Client: The target is 8-oxo-dGTP diphosphatase from Emergencia.

Target sequence: MKHLEVSCGIIIRDQQVLCVQRNIGKYDDVSLKWEFPGGKLEAGENAEQALRRELLEELDIDIDESNVKYFCTVSHQYPDFDITLYCYICNVKFINVNLKEHIDMKWVNADTIFELDWAAADLTVVKALVAKGW

Starting binder: MLKKVMKRIGKMLEKNVSEEKLERIINRSEYFLENAKDLDEDEKEFYKYLKEIVKLAKEALKLKKGEIDEKEFMKAAKEFYKKVQ

Here is the predicted structure of the unmutated complex.
Amino acid sequence: MKHLEVSCGIIIRDQQVLCVQRNIGKYDDVSLKWEFPGGKLEAGENAEQALRRELLEELDIDIDESNVKYFCTVSHQYPDFDITLYCYICNVKFINVNLKEHIDMKWVNADTIFELDWAAADLTVVKALVAKGW
Amino acid sequence: MLKKVMKRIGKMLEKNVSEEKLERIINRSEYFLENAKDLDEDEKEFYKYLKEIVKLAKEALKLKKGEIDEKEFMKAAKEFYKKVQ
Repeated sequence: MKHLEVSCGIIIRDQQVLCVQRNIGKYDDVSLKWEFPGGKLEAGENAEQALRRELLEELDIDIDESNVKYFCTVSHQYPDFDITLYCYICNVKFINVNLKEHIDMKWVNADTIFELDWAAADLTVVKALVAKGW
Repeated sequence: MLKKVMKRIGKMLEKNVSEEKLERIINRSEYFLENAKDLDEDEKEFYKYLKEIVKLAKEALKLKKGEIDEKEFMKAAKEFYKKVQ
């Protein structure tokens, strides 16, 4: 079973959370699903380093380390791989997102966050986030 | 697995998807198609279906821009479902 370690950025601006939609891919479990931005850890990276690199690559944003706080770790088993998400809350005041890999984005609040078709691993994070409040 | 994904994608493309989202789907997918190398058998099958998805997405974009009508788009959609069956 292939195992993925993935960083996850819960980006919050004005009490709204940034969500992004994946493009078409071969795995049905994640194809066209909504997720928090982030990506796989590379050799020699910790999760925060990977998150910062991926946010720059995927969204053209650079989040200062002082604005990144650990939130939770979630594990999920998909048919073709298992995944561990290392999730961080990133509070931002001014942000200009430029989508470079995703096909859509949306800023949501607690009333609308469940309207999205979340990838299963990310849905677990969503539930934890809603329970905590933001 | 791929059949289920393709059916879902076809249904999404029949819905009212914005021009911007269609352009992103096309752009991201064509980048993959143009740069794919050393594909295994599962990836080769996905590659074939992704080509058909891009064709249908381009027809959806033409429909959104008024370059074709709904009858022409549905003909393209029927051909798509026939090939991914």

Consultant: All the structures and binding effects here are computed predictions, not measurements.

Client: With R28Q+I53F, is binding tightened or loosened?

Consultant: Loosened, by the look of the prediction. In binder helix 2, R28 hydrogen-bonds to the backbone of target L99, K100 and H102; the shorter glutamine keeps only the H102 bond. In helix 3, F53 rests on target I24, as isoleucine does. Either lost bonds or the ring's bulk could be responsible.

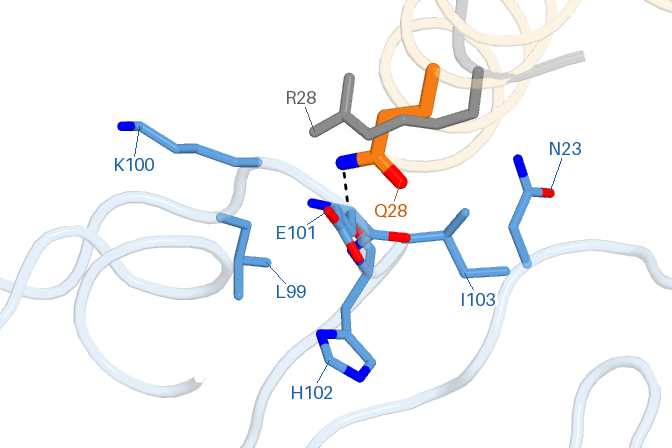
R28Q near target N23 and L99 to I103, with the old side chain gray, the new one orange and target residues blue. These views use one predicted model apiece and draw its polar contacts as dashes; the text counts only contacts that most of the models share.

Client: What is the expected outcome of R8K+R28A?

Consultant: Probably improved binding, so this becomes the baseline. In helix 1, K8 keeps the salt bridge to target D28 without arginine's close approach to the like-charged target K33. A28 gives up arginine's hydrogen bonds but still touches target N23 and E101, so those bonds appear dispensable. Meanwhile, binder R24 pairs with target D104 and binder Y31 settles against E101. Neither edit can be credited alone.

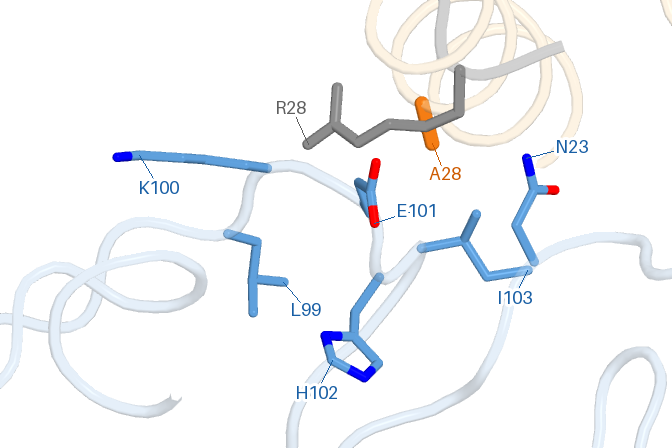
R28A beside target N23, K100, E101 and H102.

Client: Does I9K+K21R+D40K compromise binding relative to the baseline?

Consultant: No, it is predicted to match it, and the baseline stays. K9 still lies against target I24, adding contact with L32 and a salt bridge to D28. However, R21 loses the bridge to target D104, and the binder's new K40, in a loop, sits near the positive target K2. Gains and losses may cancel.

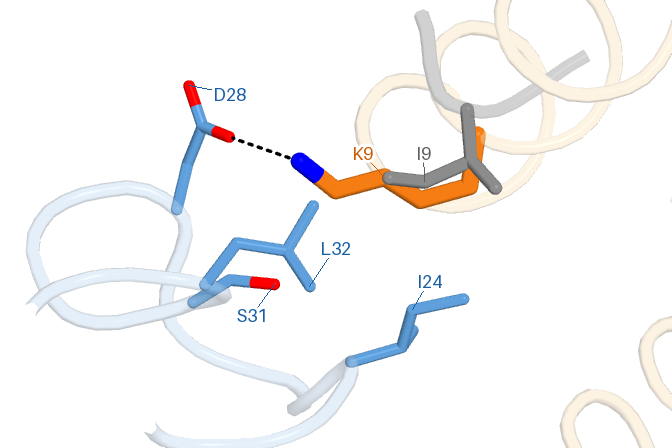
I9K among target I24, D28, S31 and L32.

Client: Given M6L+I9Y+I25L, would the binder hold on more firmly?

Consultant: No, far less firmly in the model. Y9 still meets target I24 and L25 still meets target I103, while L6 loses a marginal touch on target G25. Binder L2 also leaves target K26. Such small contact changes hardly explain the drop, though the new shapes may fit poorly.

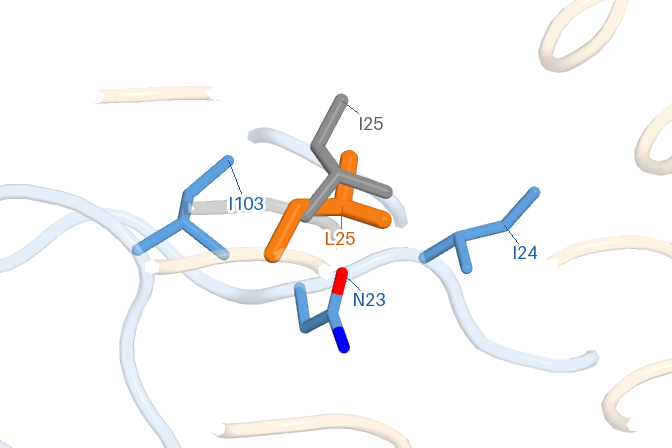
I25L with target N23, I24 and I103.

Client: Does D40L+E43I+I53L tighten or loosen binding?

Consultant: The prediction points to much looser binding, with no reliable placement of the binder. In the baseline, D40 and E43 just brush target K26, and I53 lies against target I24. Making acids greasy near a lysine could be costly, as could reshaping position 53, but there are no trustworthy new contacts to judge by.

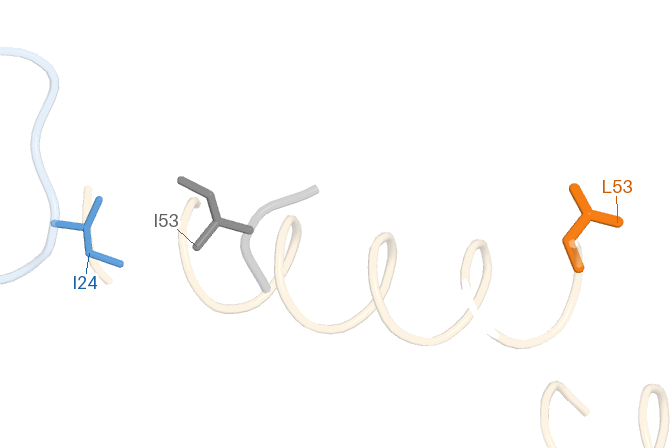
I53L near target I24, with the variant laid onto the earlier design's pose.

Client: What should I expect from R24Y+I25R+F46Q?

Consultant: Probably greatly diminished binding, and the model finds no convincing arrangement. The edits remove R24's salt bridge to target D104, put a charge where I25 meets the hydrophobic target I103, and take away the ring covering target I24, G25 and K26. Losing so much nonpolar contact is a plausible cause.

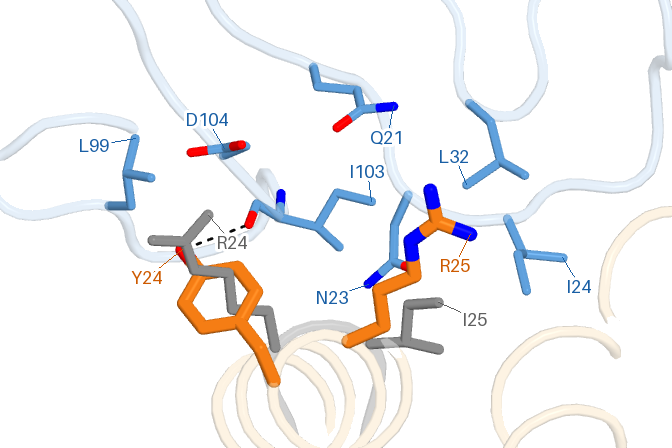
R24Y and I25R near target N23, I24, I103 and D104.

Client: Is binding compromised by V5Q+F32K+Y49I?

Consultant: No, it's a predicted improvement and the new baseline. Q5 keeps valine's contact with target D28 and adds a hydrogen bond to the backbone of target G25. F32 only grazes target E101, whereas K32 lies along it and forms a salt bridge. Position 49 makes no lasting target contact either way. Binder D42 also pairs with target K26. Better polar matching likely helps, though the shares are unknown.

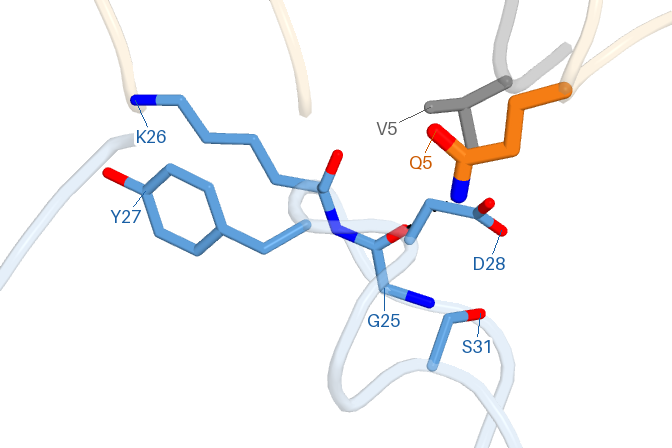
V5Q beside the target loop from G25 to D28, and S31.

Client: Would R24N+S29N+Y31E give a firmer hold?

Consultant: No, a far weaker one is predicted, and the binder shifts. N24 still touches target I103 but loses the bridge to D104, while N29 preserves serine's hydrogen bond to target N23. E31 abandons tyrosine's contacts with target K100 and E101, and binder K32 loses E101 too. An acid may be unwelcome beside that glutamate.

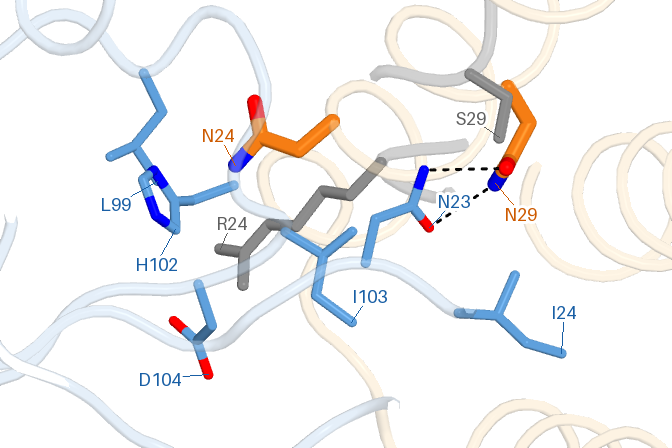
R24N and S29N near target N23, I24, I103 and D104.

Client: With I9L+S29L, is the grip tighter or looser?

Consultant: Much looser, going by the prediction. L9 contacts target I24 as before. L29 also leans on I24, but cannot make serine's hydrogen bond to target N23. The salt bridges from binder K32 to target E101 and binder D42 to target K26 disappear. Position 29 may have too little room for leucine.

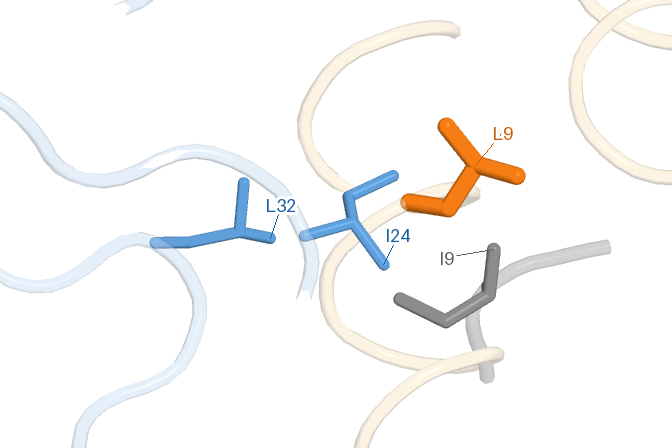
I9L next to target I24 and L32.

Client: What is the likely result of I25M+A28P?

Consultant: Sharply diminished binding is expected. M25 stays on target I103, but P28 loses alanine's contact with target E101 and scarcely reaches N23. The binder moves, breaking the S29 hydrogen bond to target N23 and the R24 bridge to target D104. Proline lacks a backbone NH and may distort helix 2.

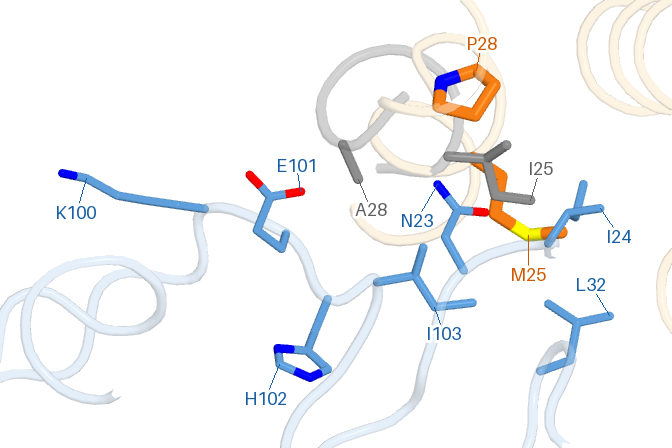
I25M and A28P near target N23, E101 and I103.

Client: Does D42H+E43G set binding back?

Consultant: Yes, severely, in the prediction. H42 trades a salt bridge with target K26 for packing against it and a hydrogen bond to its backbone. Position 43 has no persistent target contact before or after, but glycine could destabilize helix 3, and the pair removes negative charge near a target lysine. Binder R24 also loses its bridge to target D104.

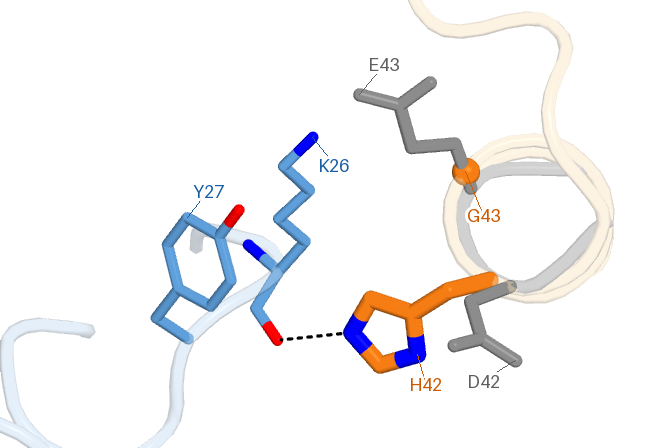
D42H and E43G by target K26 and Y27, with the old binder laid onto the new pose.

Client: Would the binder hold more firmly with Y31F+F46Y?

Consultant: No, the model has it holding much less firmly. Without its hydroxyl, residue 31 keeps target E101 but loses K100. With an added hydroxyl, residue 46 hydrogen-bonds to the backbone of target I24 but leaves K26. Binder K32 and D42 lose their salt bridges as well, which may outweigh the new bond.

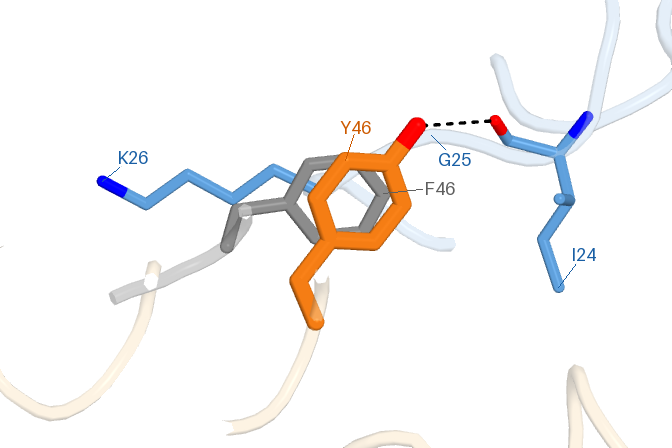
F46Y against target I24, G25 and K26.

Client: Is binding tightened or loosened by D40M+F46N+I53V?

Consultant: Greatly loosened, as modelled. N46 retains target G25 but not K26, V53 hardly reaches target I24, and M40 loses a faint touch on target K2. Binder K32 also parts from target E101. The smaller side chains on helix 3 probably leave the target loop poorly covered.

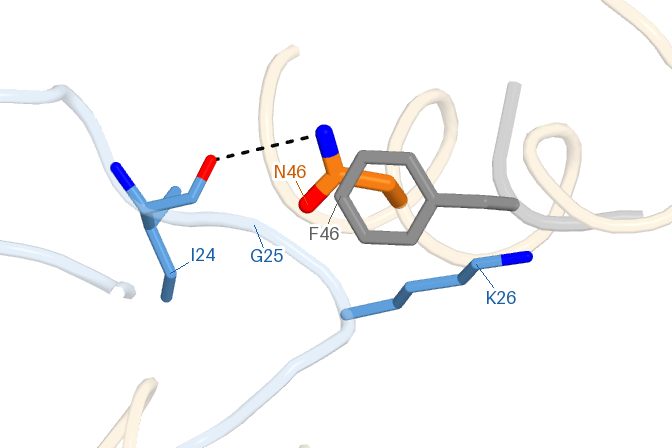
F46N by target I24, G25 and K26.

Client: What outcome is expected for M12K+A60V+K65N?

Consultant: Probably diminished binding. K12 keeps methionine's contact with target I24, and adds L32 and a salt bridge to D28. But binder Q5 loses target G25 and D28, so the lysine may be displacing a neighbor. Positions 60 and 65 stay off the interface, though they could affect the fold.

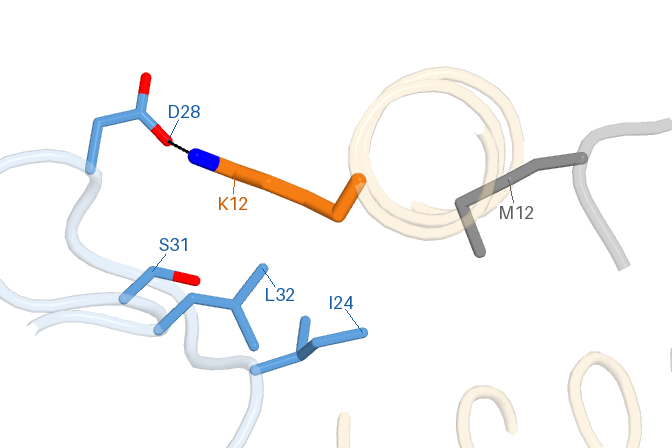
M12K near target I24, D28 and L32, with the old binder laid onto the new pose.

Client: Does K65N+A77V compromise binding?

Consultant: Yes, it's predicted to. Neither position, in helices 3 and 4, engages the target before or after. Binder D42 loses its bridge to target K26, but the contacts don't show why. Asparagine and valine both favor helices less than the residues they replace, so the effect may be indirect.

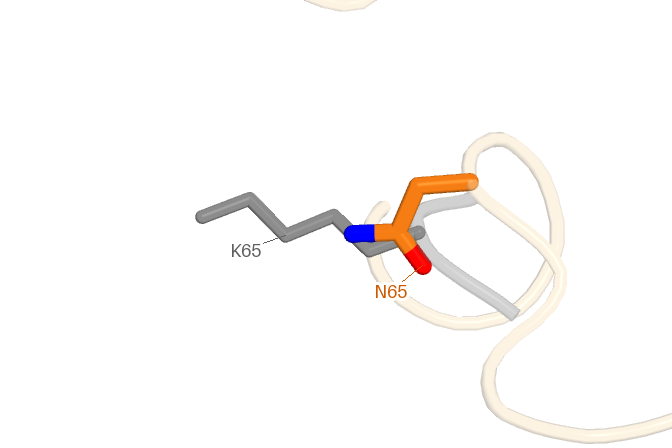
K65N, with no target residue close enough to be drawn.

Client: With Q5R+R24I, would the hold be firmer?

Consultant: Yes, firmer in the prediction, making this the baseline. R5 keeps glutamine's contacts and adds hydrogen bonds to target S31 and the K26 backbone. It also forms a salt bridge to target D28, as binder K8 lets go. Binder I24 gives up arginine's bridge to target D104 but offers a hydrophobic partner to I103, while binder K21 still pairs with D104. Both edits suit their surroundings, and either could carry the gain.

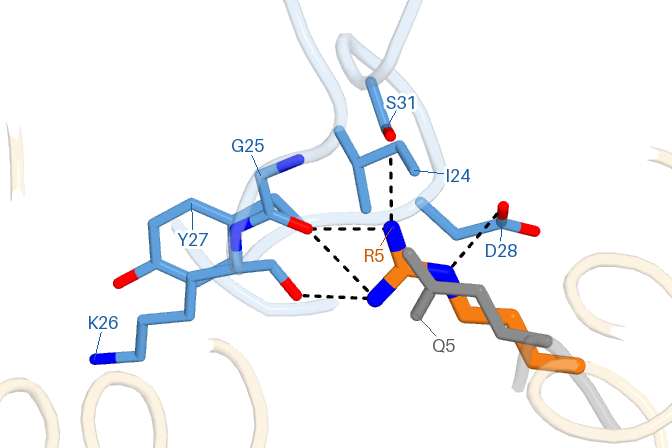
Q5R beside target G25, K26, D28 and S31.

Client: Does I9T+S29R+E43N leave binding tighter or looser?

Consultant: Far looser, the prediction suggests. T9 still touches target I24. R29 swaps serine's hydrogen bond to target N23 for one to the I24 backbone and a salt bridge to E101. N43 exchanges a bridge to target K40 for a hydrogen bond to K26. Binder R5 loses target S31, and the binder I25 backbone loses N23, so arginine may be crowding the site.

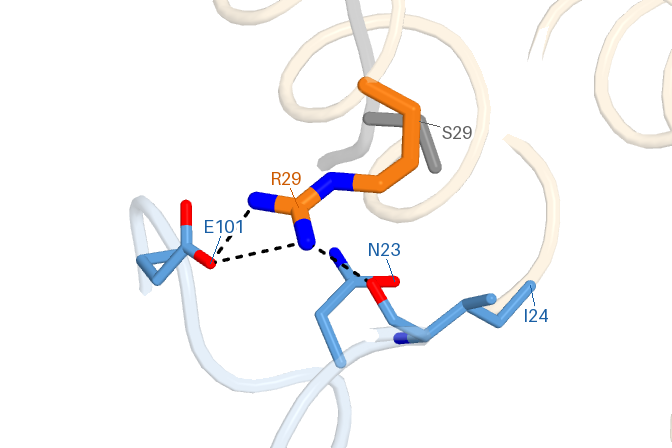
S29R among target N23, I24 and E101.

Client: Which design is best overall?

Consultant: The one carrying Q5R+R24I, on top of R8K+R28A and V5Q+F32K+Y49I. It is predicted to bind far better than the start, with a confidently modelled interface.

Final binder: MLKKRMKKIGKMLEKNVSEEKLEIIINASEYKLENAKDLDEDEKEFYKILKEIVKLAKEALKLKKGEIDEKEFMKAAKEFYKKVQ

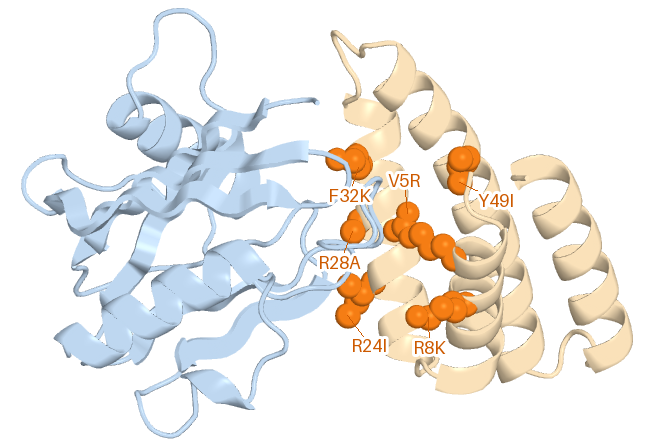
The final complex, with the target pale blue, the binder pale orange and side chains that differ from the start as orange spheres.

Client: So what does this target want from a binder?

Consultant: The predictions favor hydrophobic cover on two target isoleucines, surrounded by matched charges. Binder I9, M12 and I53 meet target I24, binder I24 and I25 meet target I103, and binder F46 covers target G25 and K26. Binder Y31 lies across target K100 and E101. Between these patches, small residues do well: alanine at 28, and serine at 29 bonding to target N23.

Around them, the predictions favor positive binder side chains facing target acids: R5 for D28, K21 for D104 and K32 for E101. Binder acids face the target's lysines: D40 for K2, D42 for K26 and E43 for K40.

They disfavor designs that enlarge S29, replace I25, Y31, F46 or I53 even with close relatives, remove the acids at 42 and 43, or put proline or glycine into the contacting helices. Because edits come in groups, these are patterns rather than verdicts on single residues. A new hydrogen bond or salt bridge often accompanies weaker predicted binding when established contacts are lost alongside it.